Substitutions in a minibinder against a DUF4258 domain-containing protein

The site on this DUF4258 domain-containing protein from Bacillota mixes hydrophobic side chains with acids and amides, spread over helices, strands and loops. A binder has to cover nonpolar surface without burying polar groups that have no partner. Every structure and outcome here is computed, and none has been confirmed by experiment.

Target sequence: MWLENGTDTAGLNHIITEHADDFLNKGITQEQIPDYVMNALENGKIVGYQGRGTGRPIYEFTYNGEIHKVAITVGNNGFIVGANPK

Starting binder, 71 residues forming two helices joined by a loop: MEVTEAEYKRQVRKQRDFLRRLVAELLRAAGAGGGSAALKLTPEQERQYRETSRAMARVIRAYRARKAKEQ

Folding the sequences together gives this model.
Amino acid sequence: MWLENGTDTAGLNHIITEHADDFLNKGITQEQIPDYVMNALENGKIVGYQGRGTGRPIYEFTYNGEIHKVAITVGNNGFIVGANPK
Amino acid sequence: MEVTEAEYKRQVRKQRDFLRRLVAELLRAAGAGGGSAALKLTPEQERQYRETSRAMARVIRAYRARKAKEQ
């Protein structure tokens, strides 16, 4: 299940800095990204996959009273490798 | 070892709480909205992130393996 790579903090830094606008367009500030992503992992249901191969799971969950979707890759060391709101 | 849904959620929430504090700290140090694009962890922060992530990874891996068998 786990994707290879994600042995450093680059993925987390990338999500917080390079993808900040994607999250903000959904009403999620940089400081809120950890809560958003981890809430999806905790309470979300996988409703699809994006990308090639088996793909990055897409989680559907309720956040702040609204239905949200986010694709999340967790590395085999537990690091958040990538995350993009849908 | 079998991981319950409750234990899975507990470990994910622990990591959430850790990441919330970590990211808030990094953003504050970077000077919110005006700092460097690169957010750098100190060696201690990186060690903590590795340790908490390893714990969560074990639980997530076991839980997802169990759920995959139930299908």

Substitutions are always in the binder. Each mutant is compared with the parent sequence, meaning the best design up to that point.

1. The sequence containing Leu41Gln/Arg64Val is predicted to bind the target far more loosely. In the parent, binder Leu41 rests on target Thr9, and binder Arg64 hydrogen-bonds to target Tyr59. Glutamine makes the first contact polar and valine cannot form the second. Either might matter, but the mutant has no reliable pose to inspect.

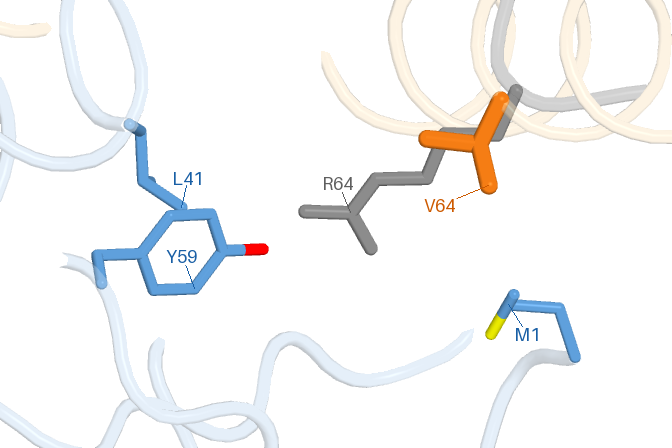
Arg64Val, laid onto the parent's pose near target Leu41 and Tyr59, with the old side chain gray, the new one orange and target residues blue. These views use one predicted model apiece and draw its polar contacts as dashes; only those that persist from model to model count as bonds in the text.

2. Given Arg16Phe/Leu39Ile, the model expects greatly diminished binding. Binder Arg16 normally lies against target Asp35 and Met38, while binder Leu39 touches target Thr17 and makes a backbone hydrogen bond to target Asn13. Phenylalanine might suit the methionine but offers the acid no countercharge. The mutant's placement is too uncertain to confirm this.

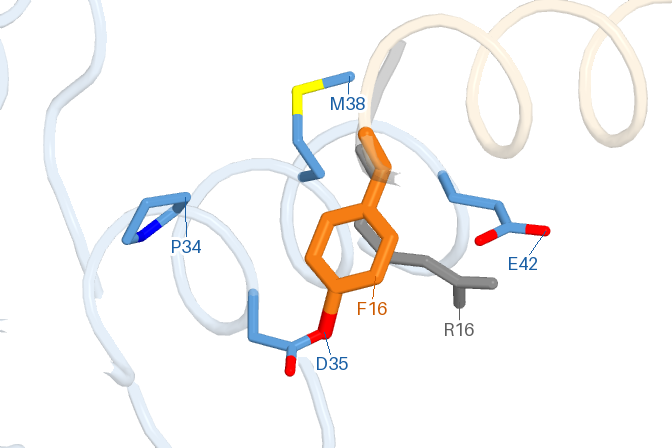
Arg16Phe with target Asp35, Met38 and Glu42.

3. The Arg16Glu/Glu46Leu form of the binder is predicted to grip the target far less tightly. No dependable complex emerges. Glutamate would put a negative charge beside target Asp35, and leucine replaces a polar neighbor of target Thr9. Together with mutant 2, this suggests that binder position 16 benefits from a positive charge, though neither mutant changes it alone.

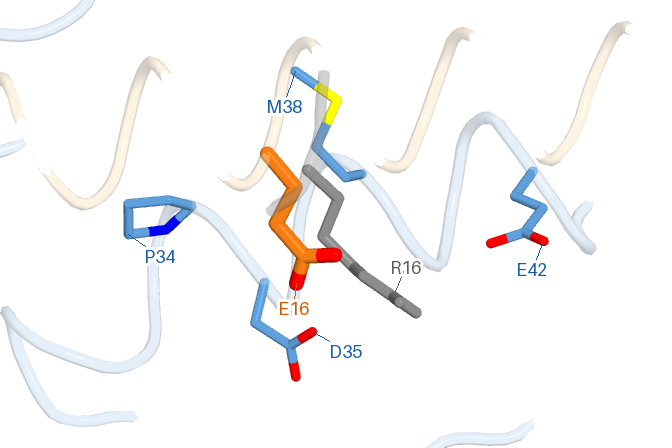
Arg16Glu with target Asp35, Met38 and Glu42.

4. What Val12Pro/Glu46Ser produces in the prediction is much weaker binding. Binder Val12 sits against target Met38, Leu41 and Glu42, and proline there probably distorts the first helix. Serine may also be too short to reach target Thr9. The model cannot settle on a pose, so both explanations are inferences.

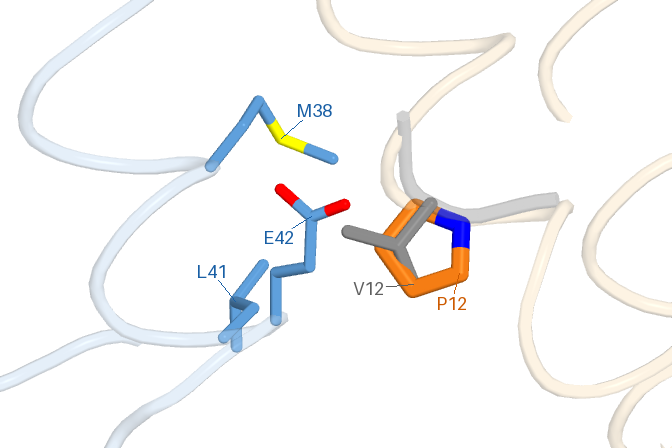
Val12Pro with target Met38, Leu41 and Glu42.

5. Leu19Met/Leu39Asn is computed to be unfavorable for binding. Binder Met19 keeps leucine's contacts with target Pro34 and Met38 and reaches target Ile80, while binder Asn39 only grazes target Asn13. Binder Val23 gains target Leu12, but binder Val12, Met56 and Ala57 lose target Leu41, Gly78 and Asn77, respectively. The longer methionine may shift how the helices sit.

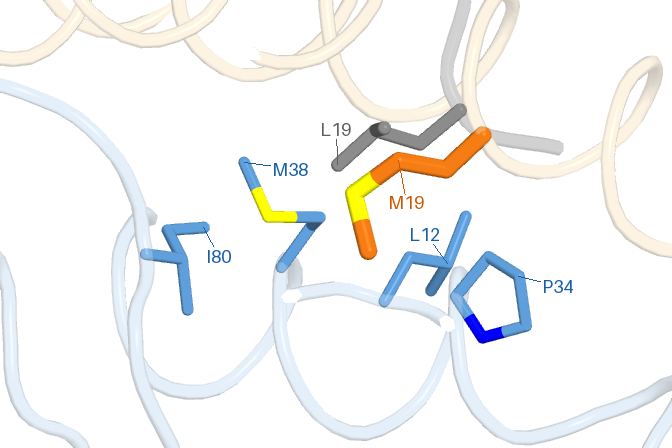
Leu19Met with target Pro34, Met38 and Ile80.

6. The sequence containing Arg20Trp/Leu39Val is expected to bind much more loosely. No trustworthy pose is found. Bulky, neutral tryptophan cannot replace the salt bridge from binder Arg20 to target Asp35. Valine, branched close to the backbone, could also disturb the binder loop beside target Asn13.

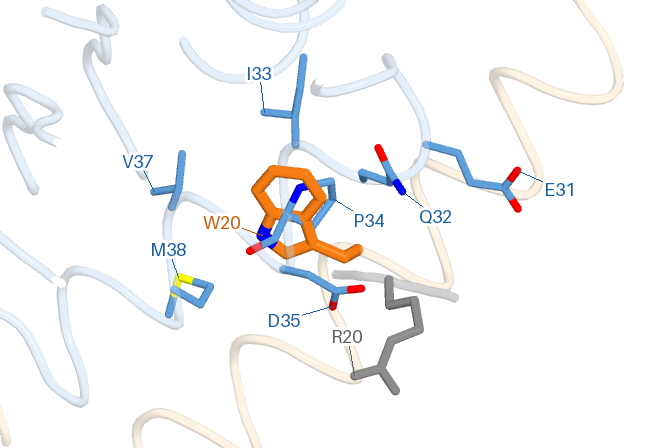
Arg20Trp, laid onto the parent's pose near target Glu31, Pro34 and Asp35.

7. Given Ala37Gln/Leu39Ser, the model expects essentially unaltered binding, and the parent sequence stays. Binder position 37 has no lasting target contact with either side chain. Binder Ser39 gives up the hydrogen bond to target Asn13 and the packing on target Thr17, so these look dispensable. That points tentatively to Leu19Met in mutant 5.

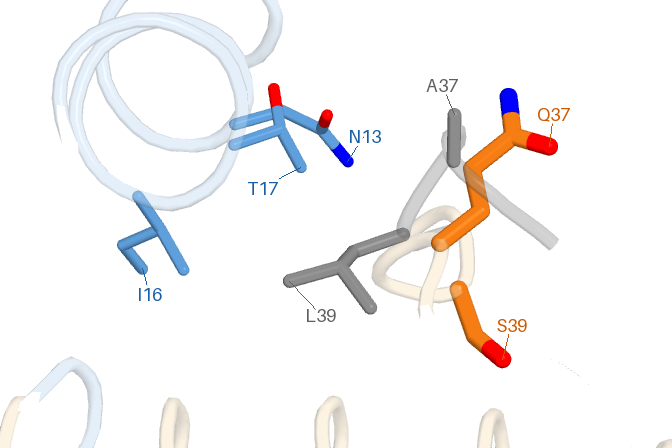
Ala37Gln/Leu39Ser with target Asn13, Ile16 and Thr17.

8. The Arg20Lys/Tyr49Asp form is predicted to hold the target far less tightly. Binder Tyr49 covers target Thr9, Leu12 and Phe79 and hydrogen-bonds to the backbone of target Ile80. Aspartate puts a short, charged group on this largely nonpolar patch. It seems the likelier cause, since lysine keeps the charge facing target Asp35, but there is no credible pose to check.

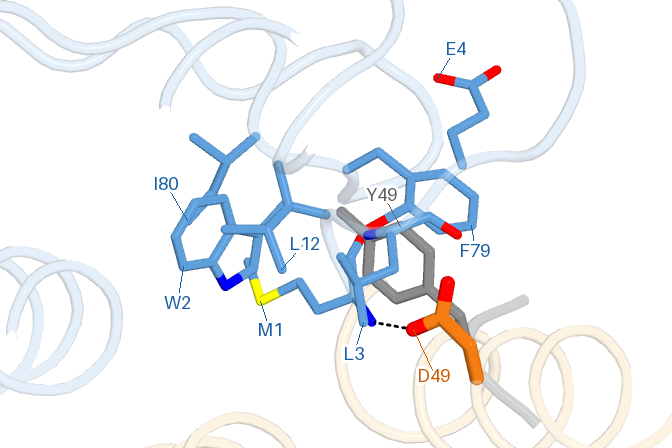
Tyr49Asp with target Leu12, Phe79 and Ile80.

9. What Val12Gly/Ser53His produces is much weaker predicted binding, with no well-defined complex. Glycine removes the binder side chain that meets target Met38 and Leu41, and it tends to loosen a helix. Histidine may crowd target Gly78 and Phe79, which the small binder Ser53 approaches closely.

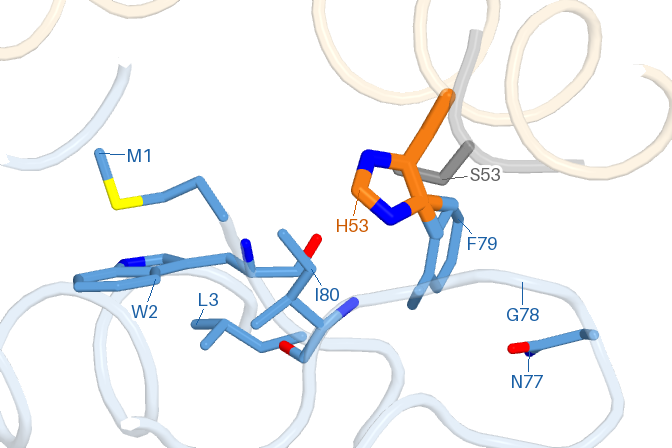
Ser53His with target Asn77, Gly78 and Phe79.

10. Ser36Ile/Ile60Phe comes out as favorable for predicted binding and becomes the parent sequence. Neither original side chain contacts the target consistently. Binder Ile36 now meets target Ile16 and Thr17, and binder Phe60 reaches target Leu41 and Val74. Binder Arg64 gains a hydrogen bond to the backbone of target Leu41 and packs against target Tyr59, while binder Met56 loses target Gly78. Both substitutions cover more nonpolar surface, and either could supply the gain.

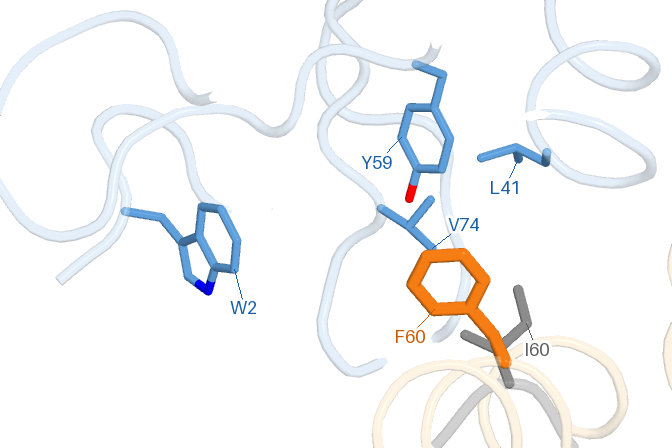
Ile60Phe with target Leu41, Tyr59 and Val74.

11. The sequence containing Lys40Arg/Tyr49Glu is modelled as binding more loosely. Binder Lys40 only brushes target Asn13, and arginine makes no stable contact. Binder Glu49 retains target Phe79 but loses tyrosine's other packing and its bond to target Ile80, and binder Met56 leaves target Met38. As in mutant 8, an acid appears to be a poor replacement for the ring.

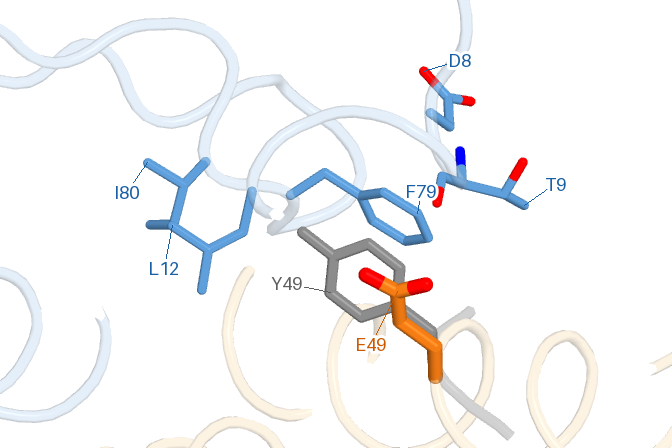
Tyr49Glu with target Thr9, Leu12, Phe79 and Ile80.

12. Given Lys40Arg/Ser53Gly, the model expects diminished binding. Binder Arg40 again has no steady partner, and binder Gly53 only skims target Asn77, Gly78 and Phe79. Binder Gln15 and Phe18 gain contacts with that target loop, but the binder loses its hydrogen bonds to target Asn13 and Ile80, and binder Leu41 leaves target Thr9. Glycine may let the helices shift, although Lys40Arg, shared with mutant 11, could contribute.

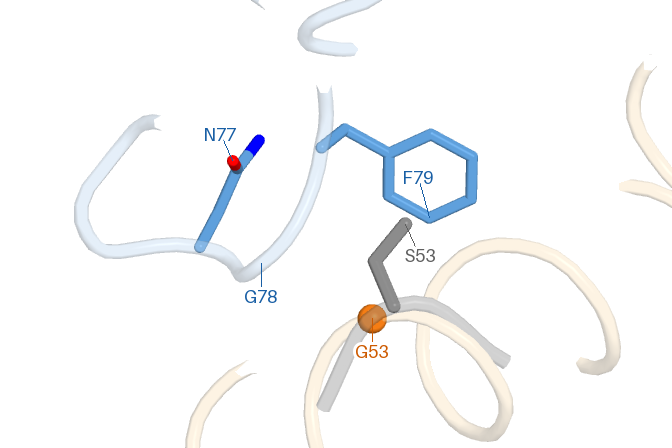
Ser53Gly with target Asn77, Gly78 and Phe79.

13. The Ala55Pro/Met56Phe form is predicted to grip the target more tightly and is carried forward as the parent sequence. Binder Met56 touches only target Met38, whereas Phe56 spans target Met38, Val74 and Gly78. The broad ring plausibly fills this hydrophobic space better. Binder position 55 stays out of steady contact, but proline could reshape the helix, so phenylalanine cannot take sole credit.

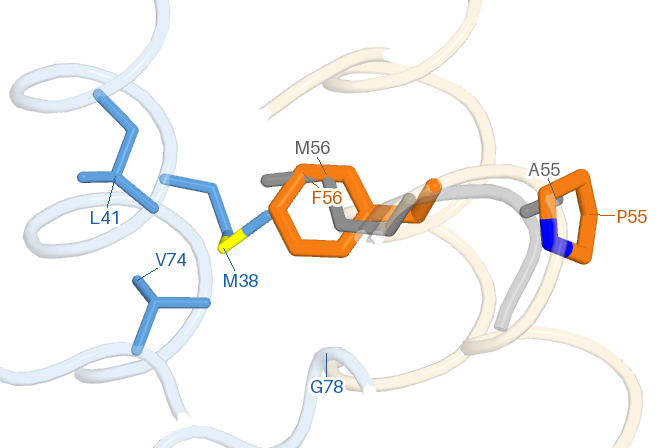
Ala55Pro/Met56Phe with target Met38, Val74 and Gly78.

14. What Leu39Phe/Leu41Met produces is roughly unaltered binding in the model, so the parent sequence is kept. Binder Phe39 trades the backbone hydrogen bond for packing on target Asn13, Ile16 and Thr17. Binder Met41 keeps target Thr9 and adds target Leu12, which binder Val23 loses. The added packing from the loop brings no evident net benefit.

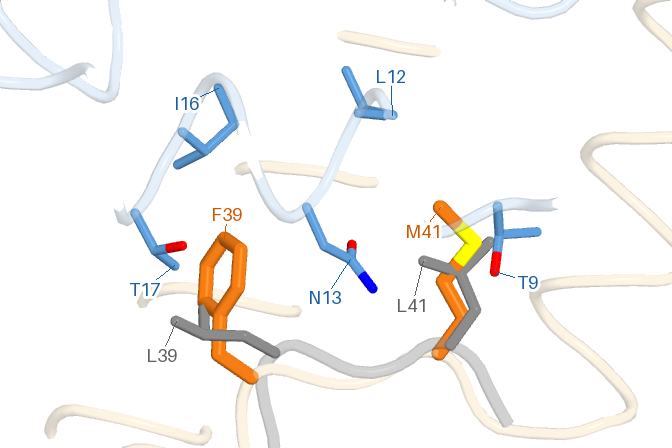
Leu39Phe/Leu41Met with target Thr9, Leu12, Asn13, Ile16 and Thr17.

15. Phe56Met/Arg64Tyr is predicted to be unfavorable for binding. The restored binder Met56 only lightly touches target Met38, Leu41 and Gly78. Binder Tyr64 packs on target Ile46 but forfeits arginine's bond to the backbone of target Leu41, and binder Tyr8 loses target Glu42. This fits a preference for both phenylalanine and arginine, without separating their effects.

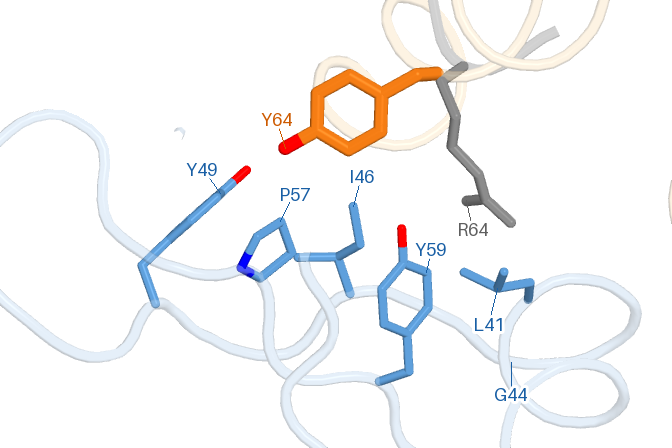
Arg64Tyr with target Leu41, Ile46 and Tyr59.

16. The sequence containing Leu27Phe/Phe60Tyr is expected to bind more loosely. Binder Phe27 meets target Gln30 and Glu31, just as leucine does. Binder Tyr60 keeps target Val74 and hydrogen-bonds to target Tyr59 but leaves target Leu41. Binder Arg16 gains a salt bridge to target Glu42, binder Tyr8 loses its packing there, and binder Arg64 reaches target Ile46. The hydroxyl may draw the ring off its hydrophobic seat, though Leu27Phe could also carry a cost.

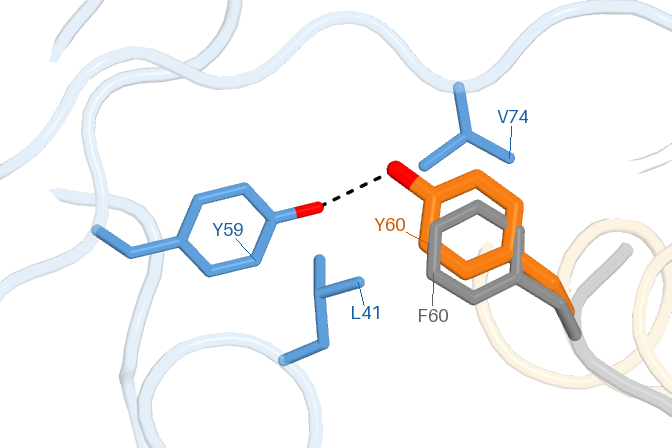
Phe60Tyr with target Leu41, Tyr59 and Val74.

The best design overall is mutant 13, which carries Ser36Ile/Ala55Pro/Met56Phe/Ile60Phe. Its interface is confidently modelled, and its predicted binding is far better than that of the starting binder.

Final sequence: MEVTEAEYKRQVRKQRDFLRRLVAELLRAAGAGGGIAALKLTPEQERQYRETSRPFARVFRAYRARKAKEQ

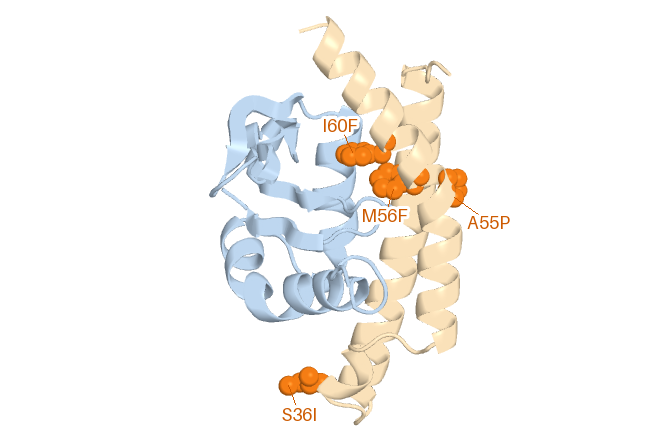
The final complex, with the target pale blue, the binder pale orange and the side chains that differ from the start shown as orange spheres.

The predictions favor hydrophobic coverage of target Met38, Leu41 and Val74, supplied by Val12, Leu19, Phe56 and Phe60 of the binder. Beside target Gly78 and Phe79, they favor a small serine at binder position 53 and tyrosine at 49, which also bonds to the backbone of target Ile80. Positive side chains at binder positions 13, 16 and 20 complement target Glu42 and Asp35, while binder Tyr8 and Arg64 hydrogen-bond to the backbone of target Leu41. The binder loop seems less important: position 39 tolerates serine or phenylalanine, and Ile36 keeps no steady contact in the final model.

The predictions argue against acids at binder positions 16 and 49, aromatics at 16, 20 and 64, proline or glycine at 12, glycine or histidine at 53, and a hydroxyl on the ring at 60. Every mutant carries two substitutions, so each of these preferences remains an inference.